The binder covers a largely hydrophobic face of a 3-oxoacyl-ACP reductase from Pseudomonadota, made up of an exposed strand, a neighboring helix and a more polar helix-and-loop region. Target and binder are modeled together, so every structure and binding outcome here is a prediction, not a measurement.

Target sequence: MIARNWGRIINITGKSEPDHVNDAFCAKAGTHSWAKGLSRMVGKNGITVNSIPPGRIHSEQILRNYTPEYRKWQCDNEIPVGRYGEPEDLVNLVCFLSSPLASYITGAVIPVDGGLRRYQF

Starting binder, a 70-residue minibinder: GSSRDPGDLNANAIVFAFYDDDELKALVEPPPDEDDEATEDDYRFYATIDRLLQEQVRAYNAAQQALRAQ

Predicted starting complex, target first:
Amino acid sequence: MIARNWGRIINITGKSEPDHVNDAFCAKAGTHSWAKGLSRMVGKNGITVNSIPPGRIHSEQILRNYTPEYRKWQCDNEIPVGRYGEPEDLVNLVCFLSSPLASYITGAVIPVDGGLRRYQF
Amino acid sequence: GSSRDPGDLNANAIVFAFYDDDELKALVEPPPDEDDEATEDDYRFYATIDRLLQEQVRAYNAAQQALRAQ
């Protein structure tokens, strides 16, 4: 009898919701669909597979590409929690999903975005 | 197109995989992505997340050991 093990696969799919469908949006939606399919194949092995699209997380890339004025405007107008995230905000969910406590969460897309995403569908 | 948001990951995904058995880890590889154009920014972001995750895991383990020692 082969013992059952457990595993965790966590995909960080860092595309914010665009104003319209584009090829980058479609590629990342395809990754979410692939992860859902995999979750159904490996769930019996105690392996969960989840995807986390981050919102605006502070990084050198963000600071280089966006002015302080744009970032403040986005915090005031587009991000319900009123701030950009930090890498720790993302890590907190990754850590929980990696734990034995998260064994019933699989095939999910769970944004860490301070509410930036406007639609649930 | 040029519709990519310059603040997003350029790669389609960064994948973290954890298993309690190293052989099982080898059976479930991240998907190959022939159009994956991961940038230095993507790798730097991954390294930051990985480092912070390892710090949290170590802190959790140390706290559990301290509780068991009481």
């Amino acid at each position: 009898m082969i013992a059952r093990n457990w595993g965790r696969i966590i995909n960080i799919t860092g595309k914010s919701e665009p104003d319209h469908v584009n090829d980058a949006f479609c590629a990342k939606a395809g990754t979410h669909s692939w992860a859902k399919g995999l979750s159904r194949m490996v769930g019996k092995n105690g392996i969960t597979v989840n995807s986390i699209p981050p919102g605006r997380i502070h990084s050198e890339q963000i600071l280089r590409n966006y002015t302080p004025e744009y970032r403040k405007w986005q915090c005031d107008n587009e991000i319900p929690v009123g701030r950009y995230g930090e890498p720790e905000d993302l890590v907190n969910l990754v850590c929980f999903l990696s734990s034995p406590l998260a064994s019933y969460i699989t095939g999910a897309v769970i944004p860490v975005d301070g509410g930036l995403r406007r639609y649930q569908f | 197109g040029s519709s990519r948001d310059p603040g997003d990951l350029n790669a389609n995904a960064i994948v973290f995989a954890f298993y309690d058995d190293d052989e099982l880890k080898a059976l479930v590889e991240p998907p190959p992505d022939e159009d994956d154009e991961a940038t230095e920014d993507d790798y730097r972001f991954y390294a930051t997340i990985d480092r912070l995750l390892q710090e949290q895991v170590r802190a959790y383990n140390a706290a559990q050991q301290a509780l068991r020692a009481q």

The binder's first strand pairs with target R8, I10 and I12. Its helix lies across target P87, L90, V91 and V94, and its N-terminal loop reaches target R56, Q61, N65 and Y66. Each mutant is built on the best design so far, called the template, and compared with it. All swaps are in the binder.

## Mutant 1: I49Q

I49, in the binder's helix, packs against target P87, L90 and V91. With I49Q, predicted affinity worsens. The model cannot place the mutant reliably, but a polar amide is probably a poor match for this nonpolar patch.

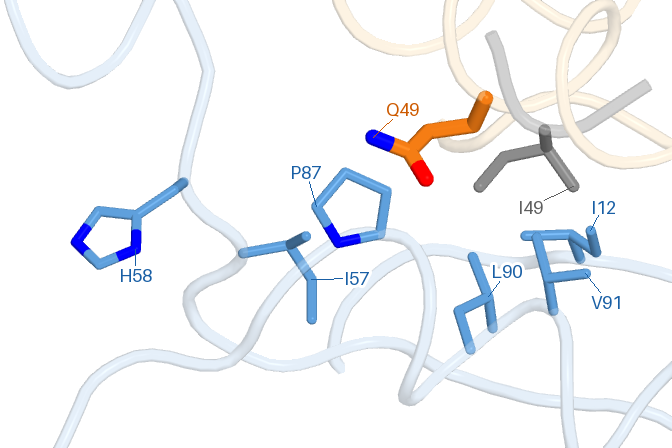
I49Q with target P87, L90 and V91, showing the old side chain in gray, the new one in orange and target residues in blue. Each close-up shows one of several predicted models, with close polar atoms joined by dashes; only those that persist from model to model count as bonds in the text.

## Mutant 2: I49R

I49R puts arginine in place of the same isoleucine, against target P87, L90 and V91. Relative to the template, it makes a poorer predicted binder. Again no dependable complex emerges. Taken with glutamine, this suggests that the patch disfavors polar groups, charged or not.

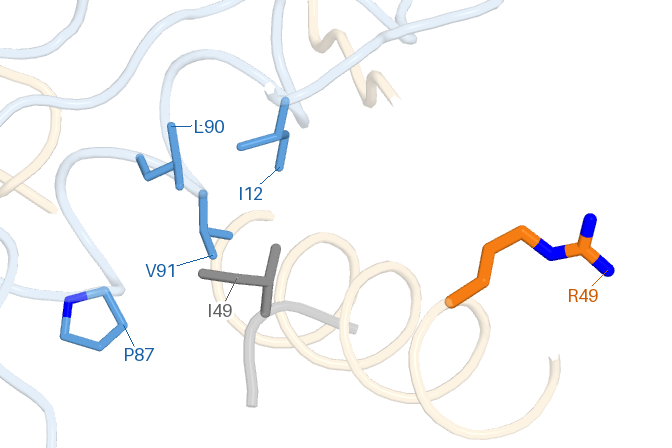
I49R laid onto the earlier pose, with target I12, P87, L90 and V91.

## Mutant 3: D36E and Q56R

Loop residue D36 has no lasting target contact, while Q56, in the helix, rests on target V91 and C95 and hydrogen-bonds to N92. In this mutant, modeled binding is stronger, and it becomes the template.

E36 stays clear of the target, and binder R56 keeps the glutamine's partners, as suits a long side chain with a polar tip. Elsewhere, binder N10 and N12 gain hydrogen bonds to target K28, while binder D8 loses one to target S16. Neither swap can be credited alone.

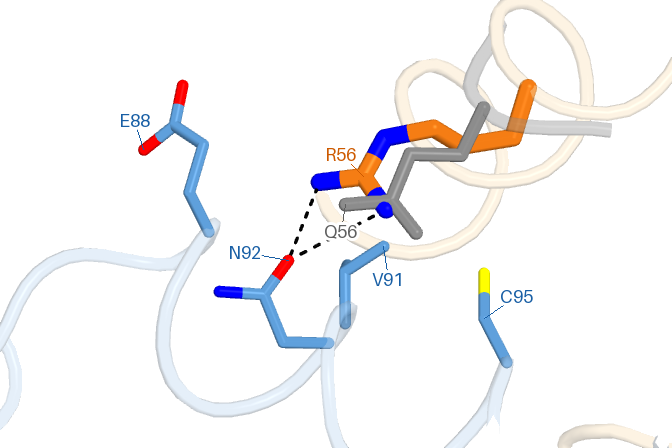
Q56R with target E88, V91, N92 and C95.

## Mutant 4: F18E

F18, in the first strand, lies against target W6 and G7 and pairs its backbone with R8. F18E lowers predicted affinity. The mutant's placement is uncertain. Glutamate likely loses the aromatic packing, and it also favors strands less than phenylalanine does.

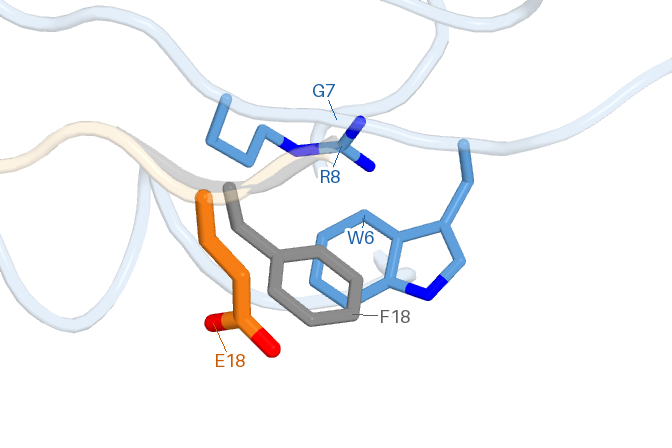
F18E with target W6, G7 and R8.

## Mutant 5: D8G and F18E

Loop residue D8 forms a salt bridge with target R56 and a backbone hydrogen bond to Q61, while F18 sits along target W6, G7 and R8. Together the swaps are predicted to make a poorer binder. No reliable pose results. Glycine cannot form the salt bridge, but F18E is unfavorable by itself, so the cost of D8G is unknown.

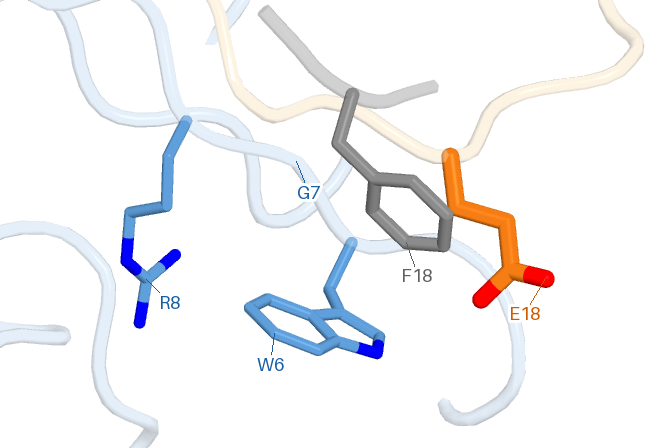
F18E laid onto the earlier pose, with target W6, G7 and R8.

## Mutant 6: F18E and K25R

F18 again gives up its place by target W6, G7 and R8, and K25, in the second strand, has no consistent target partner. Computed binding is weaker than the template's. The complex is unresolved, and the conservative K25R evidently does not offset F18E.

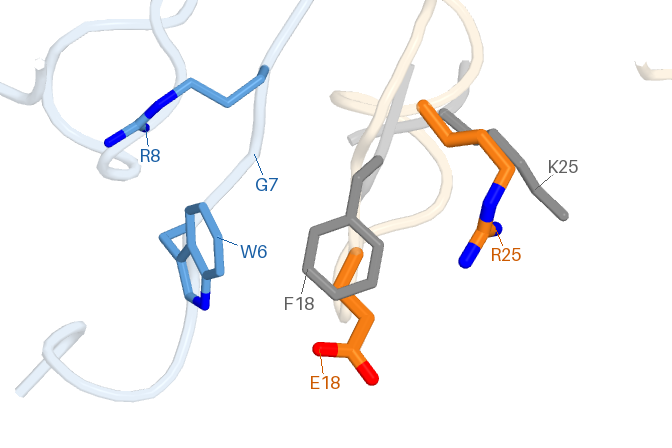
F18E and K25R laid onto the earlier pose, with target W6, G7 and R8.

## Mutant 7: D20E

D20, in the first strand, only grazes target R4. With D20E, predicted affinity improves greatly, and this mutant becomes the template, carrying D36E and Q56R with it.

E20 makes no lasting target contact, but the pose shifts and the strand changes register, meaning that its residues line up with different partners. Binder F16 gives up its backbone pairing with target I10 and packs on I9. Binder A17 takes over the pairing with target R8 and also meets S98. The new alignment may explain the gain, though the contacts do not show why a slightly longer side chain produces it.

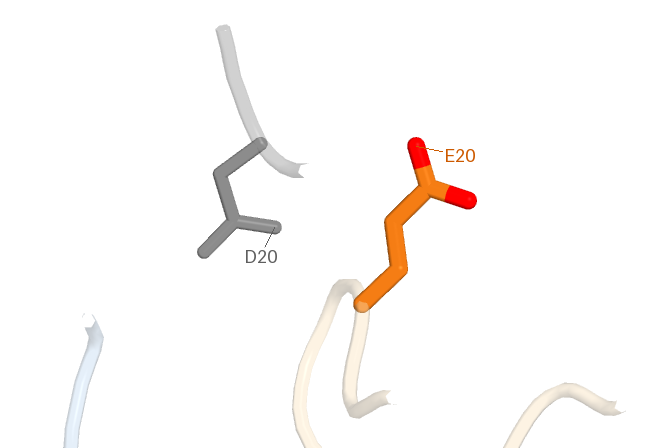
D20E, with the old binder laid onto the new pose and no target residue close enough to draw.

## Mutant 8: A17E

A17 pairs its backbone with target R8 and fits against R8 and S98. A17E makes a far poorer predicted binder. The glutamate only brushes target R8 and I9, and binder F16 and Y19 lose their packing. The site probably lacks room for a long, charged side chain, even with an arginine nearby.

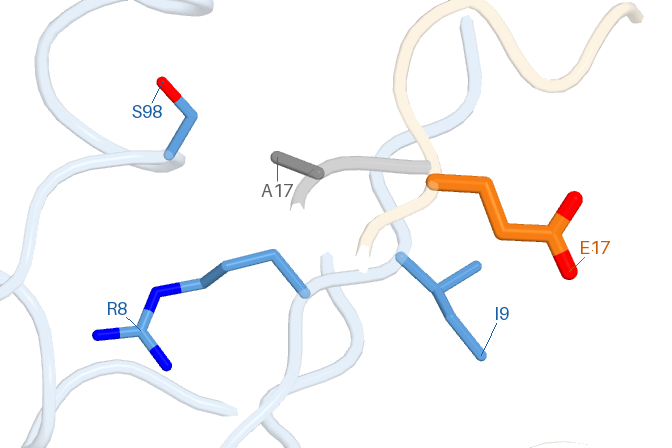
A17E with target R8, I9 and S98.

## Mutant 9: F18E

In the present template, F18 makes only glancing contact with target W6. In the F18E mutant, modeled binding is much weaker. No trustworthy pose emerges, and so slight a contact cannot explain the loss. Glutamate is unfavorable in both registers, so it may unsettle the binder's own strand.

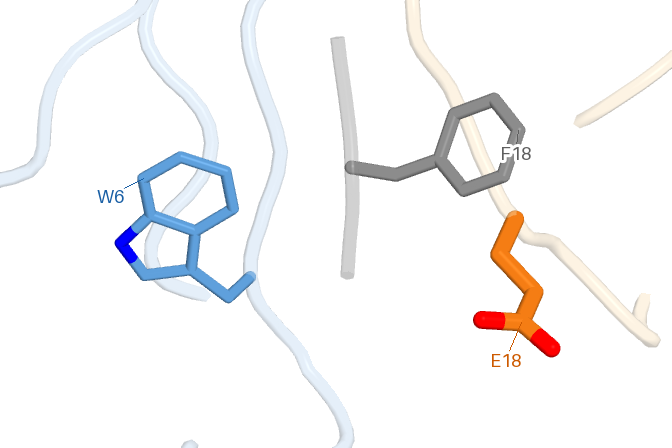
F18E laid onto the earlier pose, with target W6.

## Mutant 10: L53I

L53, in the helix, packs against target V94. With L53I, predicted affinity is about maintained, and the template stays. Isoleucine touches both target V91 and V94, while binder Y19 loses target P100. This patch seems to accept either shape of a similarly sized hydrophobic side chain.

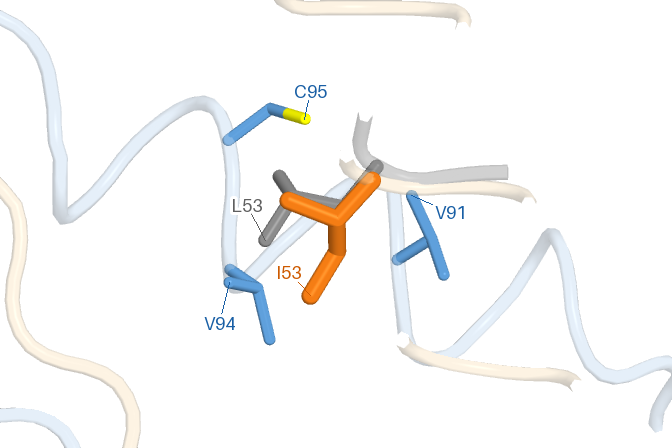
L53I with target V91, V94 and C95.

## Mutant 11: A17P and Y46I

A17 pairs with target R8 and touches S98, and Y46, in the helix, leans on target I12. The swaps are predicted to make a far poorer binder. The model finds no settled arrangement. Proline lacks the backbone NH used in strand pairing, a plausible cause, but the loss of the tyrosine ring may also count.

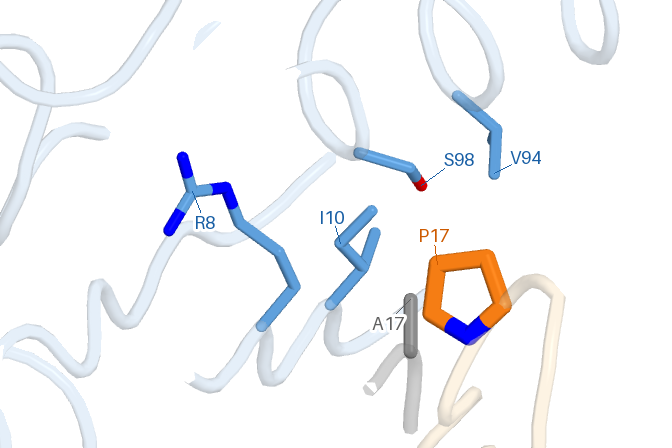
A17P with target R8, I10, V94 and S98.

## Mutant 12: R44Y

R44, in the helix, forms a salt bridge with target E60 but also sits near the like charge of target R64. In the R44Y mutant, computed binding is about as strong as in the template, which is kept. Tyrosine packs against target E60. That packing and relief from repulsion may balance the lost salt bridge.

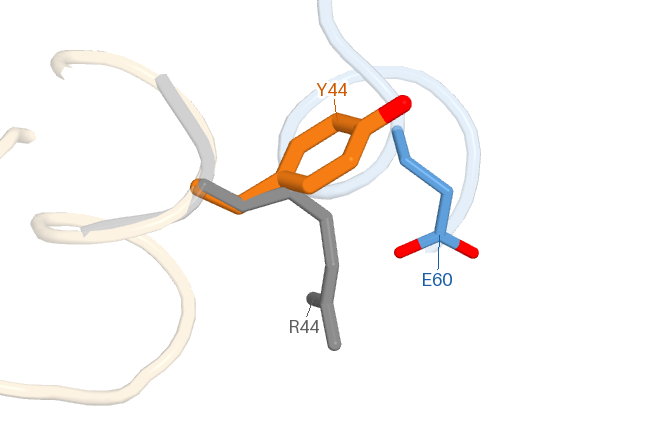
R44Y with target E60.

## Mutant 13: F45L and R56K

In the helix, F45 packs against target I57 and L90, and binder R56 hydrogen-bonds to target N92 and touches C95. Predicted affinity worsens sharply.

Lysine keeps the arginine's partners and adds target V91, whereas leucine hardly reaches target I12 and L90. The pose shifts, breaking binder D8's salt bridge and binder A13's backbone pairing with target I12. Losing the ring is the likelier cause, though neither swap is tested alone.

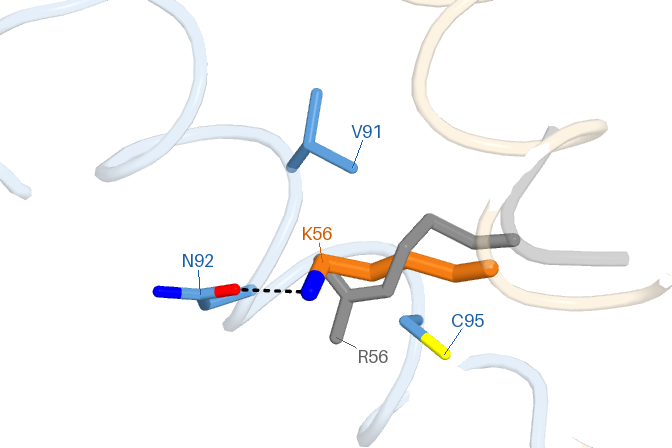
R56K with target V91, N92 and C95.

## Mutant 14: Y19E

Y19, in the first strand, packs against target W6 and P100. Relative to the template, Y19E makes a much poorer predicted binder. Glutamate merely skims target R4, and binder L24 also loses target W6. The tyrosine ring probably holds this end of the interface through broad nonpolar contact that a carboxylate cannot supply.

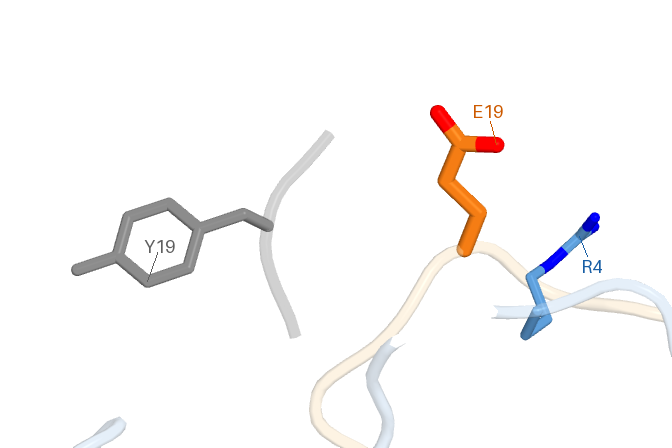
Y19E with target R4, the old binder laid onto the new pose.

## Mutant 15: N12E and F45I

Loop residue N12 touches target T13, and F45 rests on target I57 and L90. In this mutant, modeled binding is far weaker. Its position on the target is uncertain. This is consistent with position 45 needing more than a smaller aliphatic side chain, but the new charge at 12 could be responsible too.

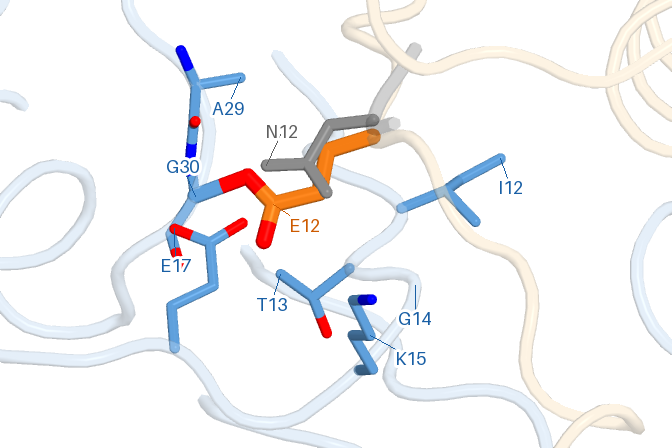
N12E with target residues including I12, T13, G14, K15 and E17.

## Mutant 16: L24D and D41P

L24, in the second strand, packs against target W6. D41, in the helix, touches target Q61 and forms a salt bridge with R64. Predicted affinity falls steeply, and no credible pose remains. Either swap could be at fault: aspartate brings charge to a hydrophobic contact, and proline removes the salt bridge and may distort the helix.

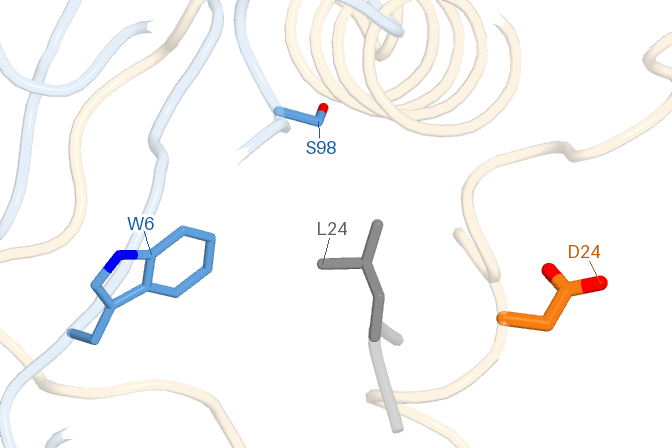
L24D laid onto the earlier pose, with target W6 and S98.

## Mutant 17: D8V

D8 ties the N-terminal loop to target R56 by a salt bridge and to Q61 through its backbone. D8V is predicted to make a far poorer binder. Valine finds no stable partner and the pose shifts. Binder D5 loses target R56 and Y66, and binder P6 loses its hydrogen bond to target Q61. The aspartate appears to anchor the whole loop.

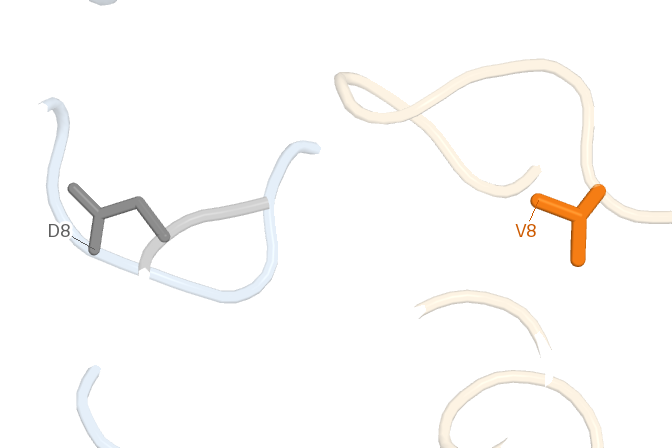
D8V, with the old binder laid onto the new pose and no target residue close enough to draw.

## Mutant 18: F16H

F16, in the first strand, packs against target I9. In the F16H mutant, computed binding is much weaker. The pose shifts, with histidine pairing to the backbone of target I10 and touching S98, while binder A17 and Y19 lose packing. This resembles the starting register, suggesting that a smaller, more polar ring cannot hold the newer one.

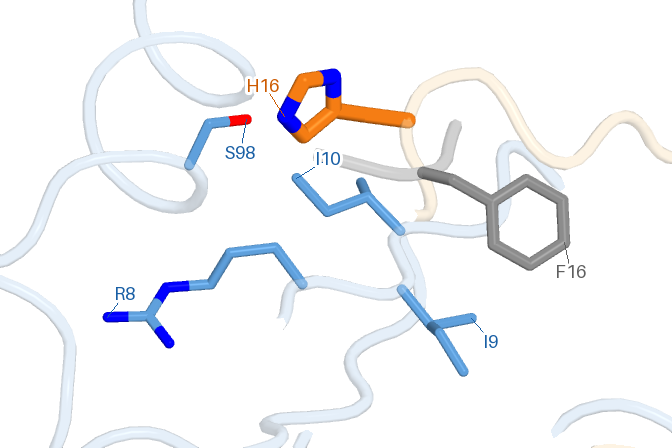
F16H with target R8, I9, I10 and S98.

## Mutant 19: D41E and L53M

D41 touches target Q61 and forms a salt bridge with R64, and L53 lies on target V94. Predicted affinity worsens greatly.

Glutamate keeps the salt bridge but comes close to the like charge of target E60. Methionine touches target V91 and V94, as isoleucine does there. The pose shifts, and the strand returns to its starting register. Repulsion from target E60 may contribute, but the swaps cannot be separated.

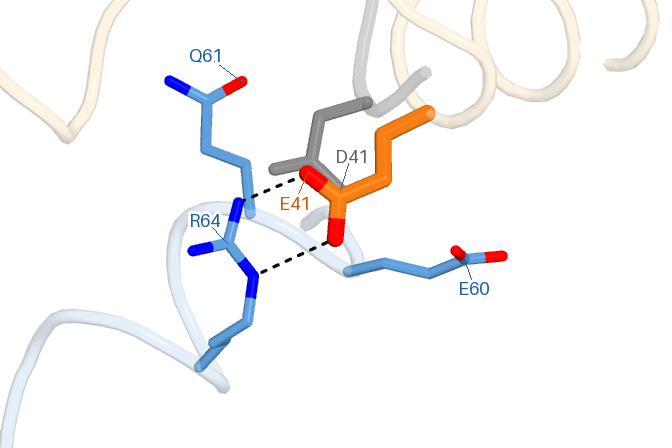
D41E with target E60, Q61 and R64.

## The resulting design

The best design is mutant 7, which carries D20E, D36E and Q56R. It is predicted to bind far better than the start, and its interface is modeled with confidence.

Final sequence: GSSRDPGDLNANAIVFAFYEDDELKALVEPPPDEDEEATEDDYRFYATIDRLLQERVRAYNAAQQALRAQ

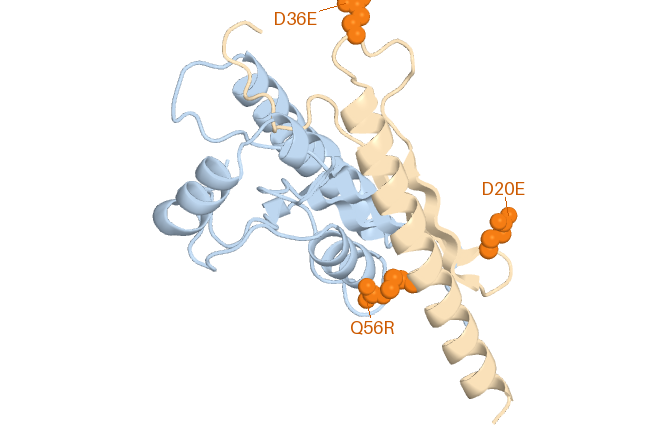
The whole final complex, with the target in pale blue, the binder in pale orange and side chains that differ from the start as orange spheres.

## What the predictions favor

The predictions favor a strand in which binder A13, V15 and A17 pair with target I12, I10 and R8. It does best with a small residue at 17 and hydrophobic rings at 16 and 19, against target I9 and W6. Phenylalanine at 18 and glutamate at 20 are also preferred, despite little direct contact.

In the binder's helix, position 49 should stay hydrophobic against target P87, L90 and V91. Position 53 accepts leucine or isoleucine, and 44 accepts arginine or tyrosine. F45, D41 and R56 are worth keeping, as is L24 in the second strand, although the evidence for each comes from paired swaps. In the N-terminal loop, the models favor aspartate at binder position 8, facing target R56.

Avoid polar side chains at binder position 49, glutamate at 17 through 19, and probably proline in the paired strand. Check the strand register after every swap, since even a conservative change can move it.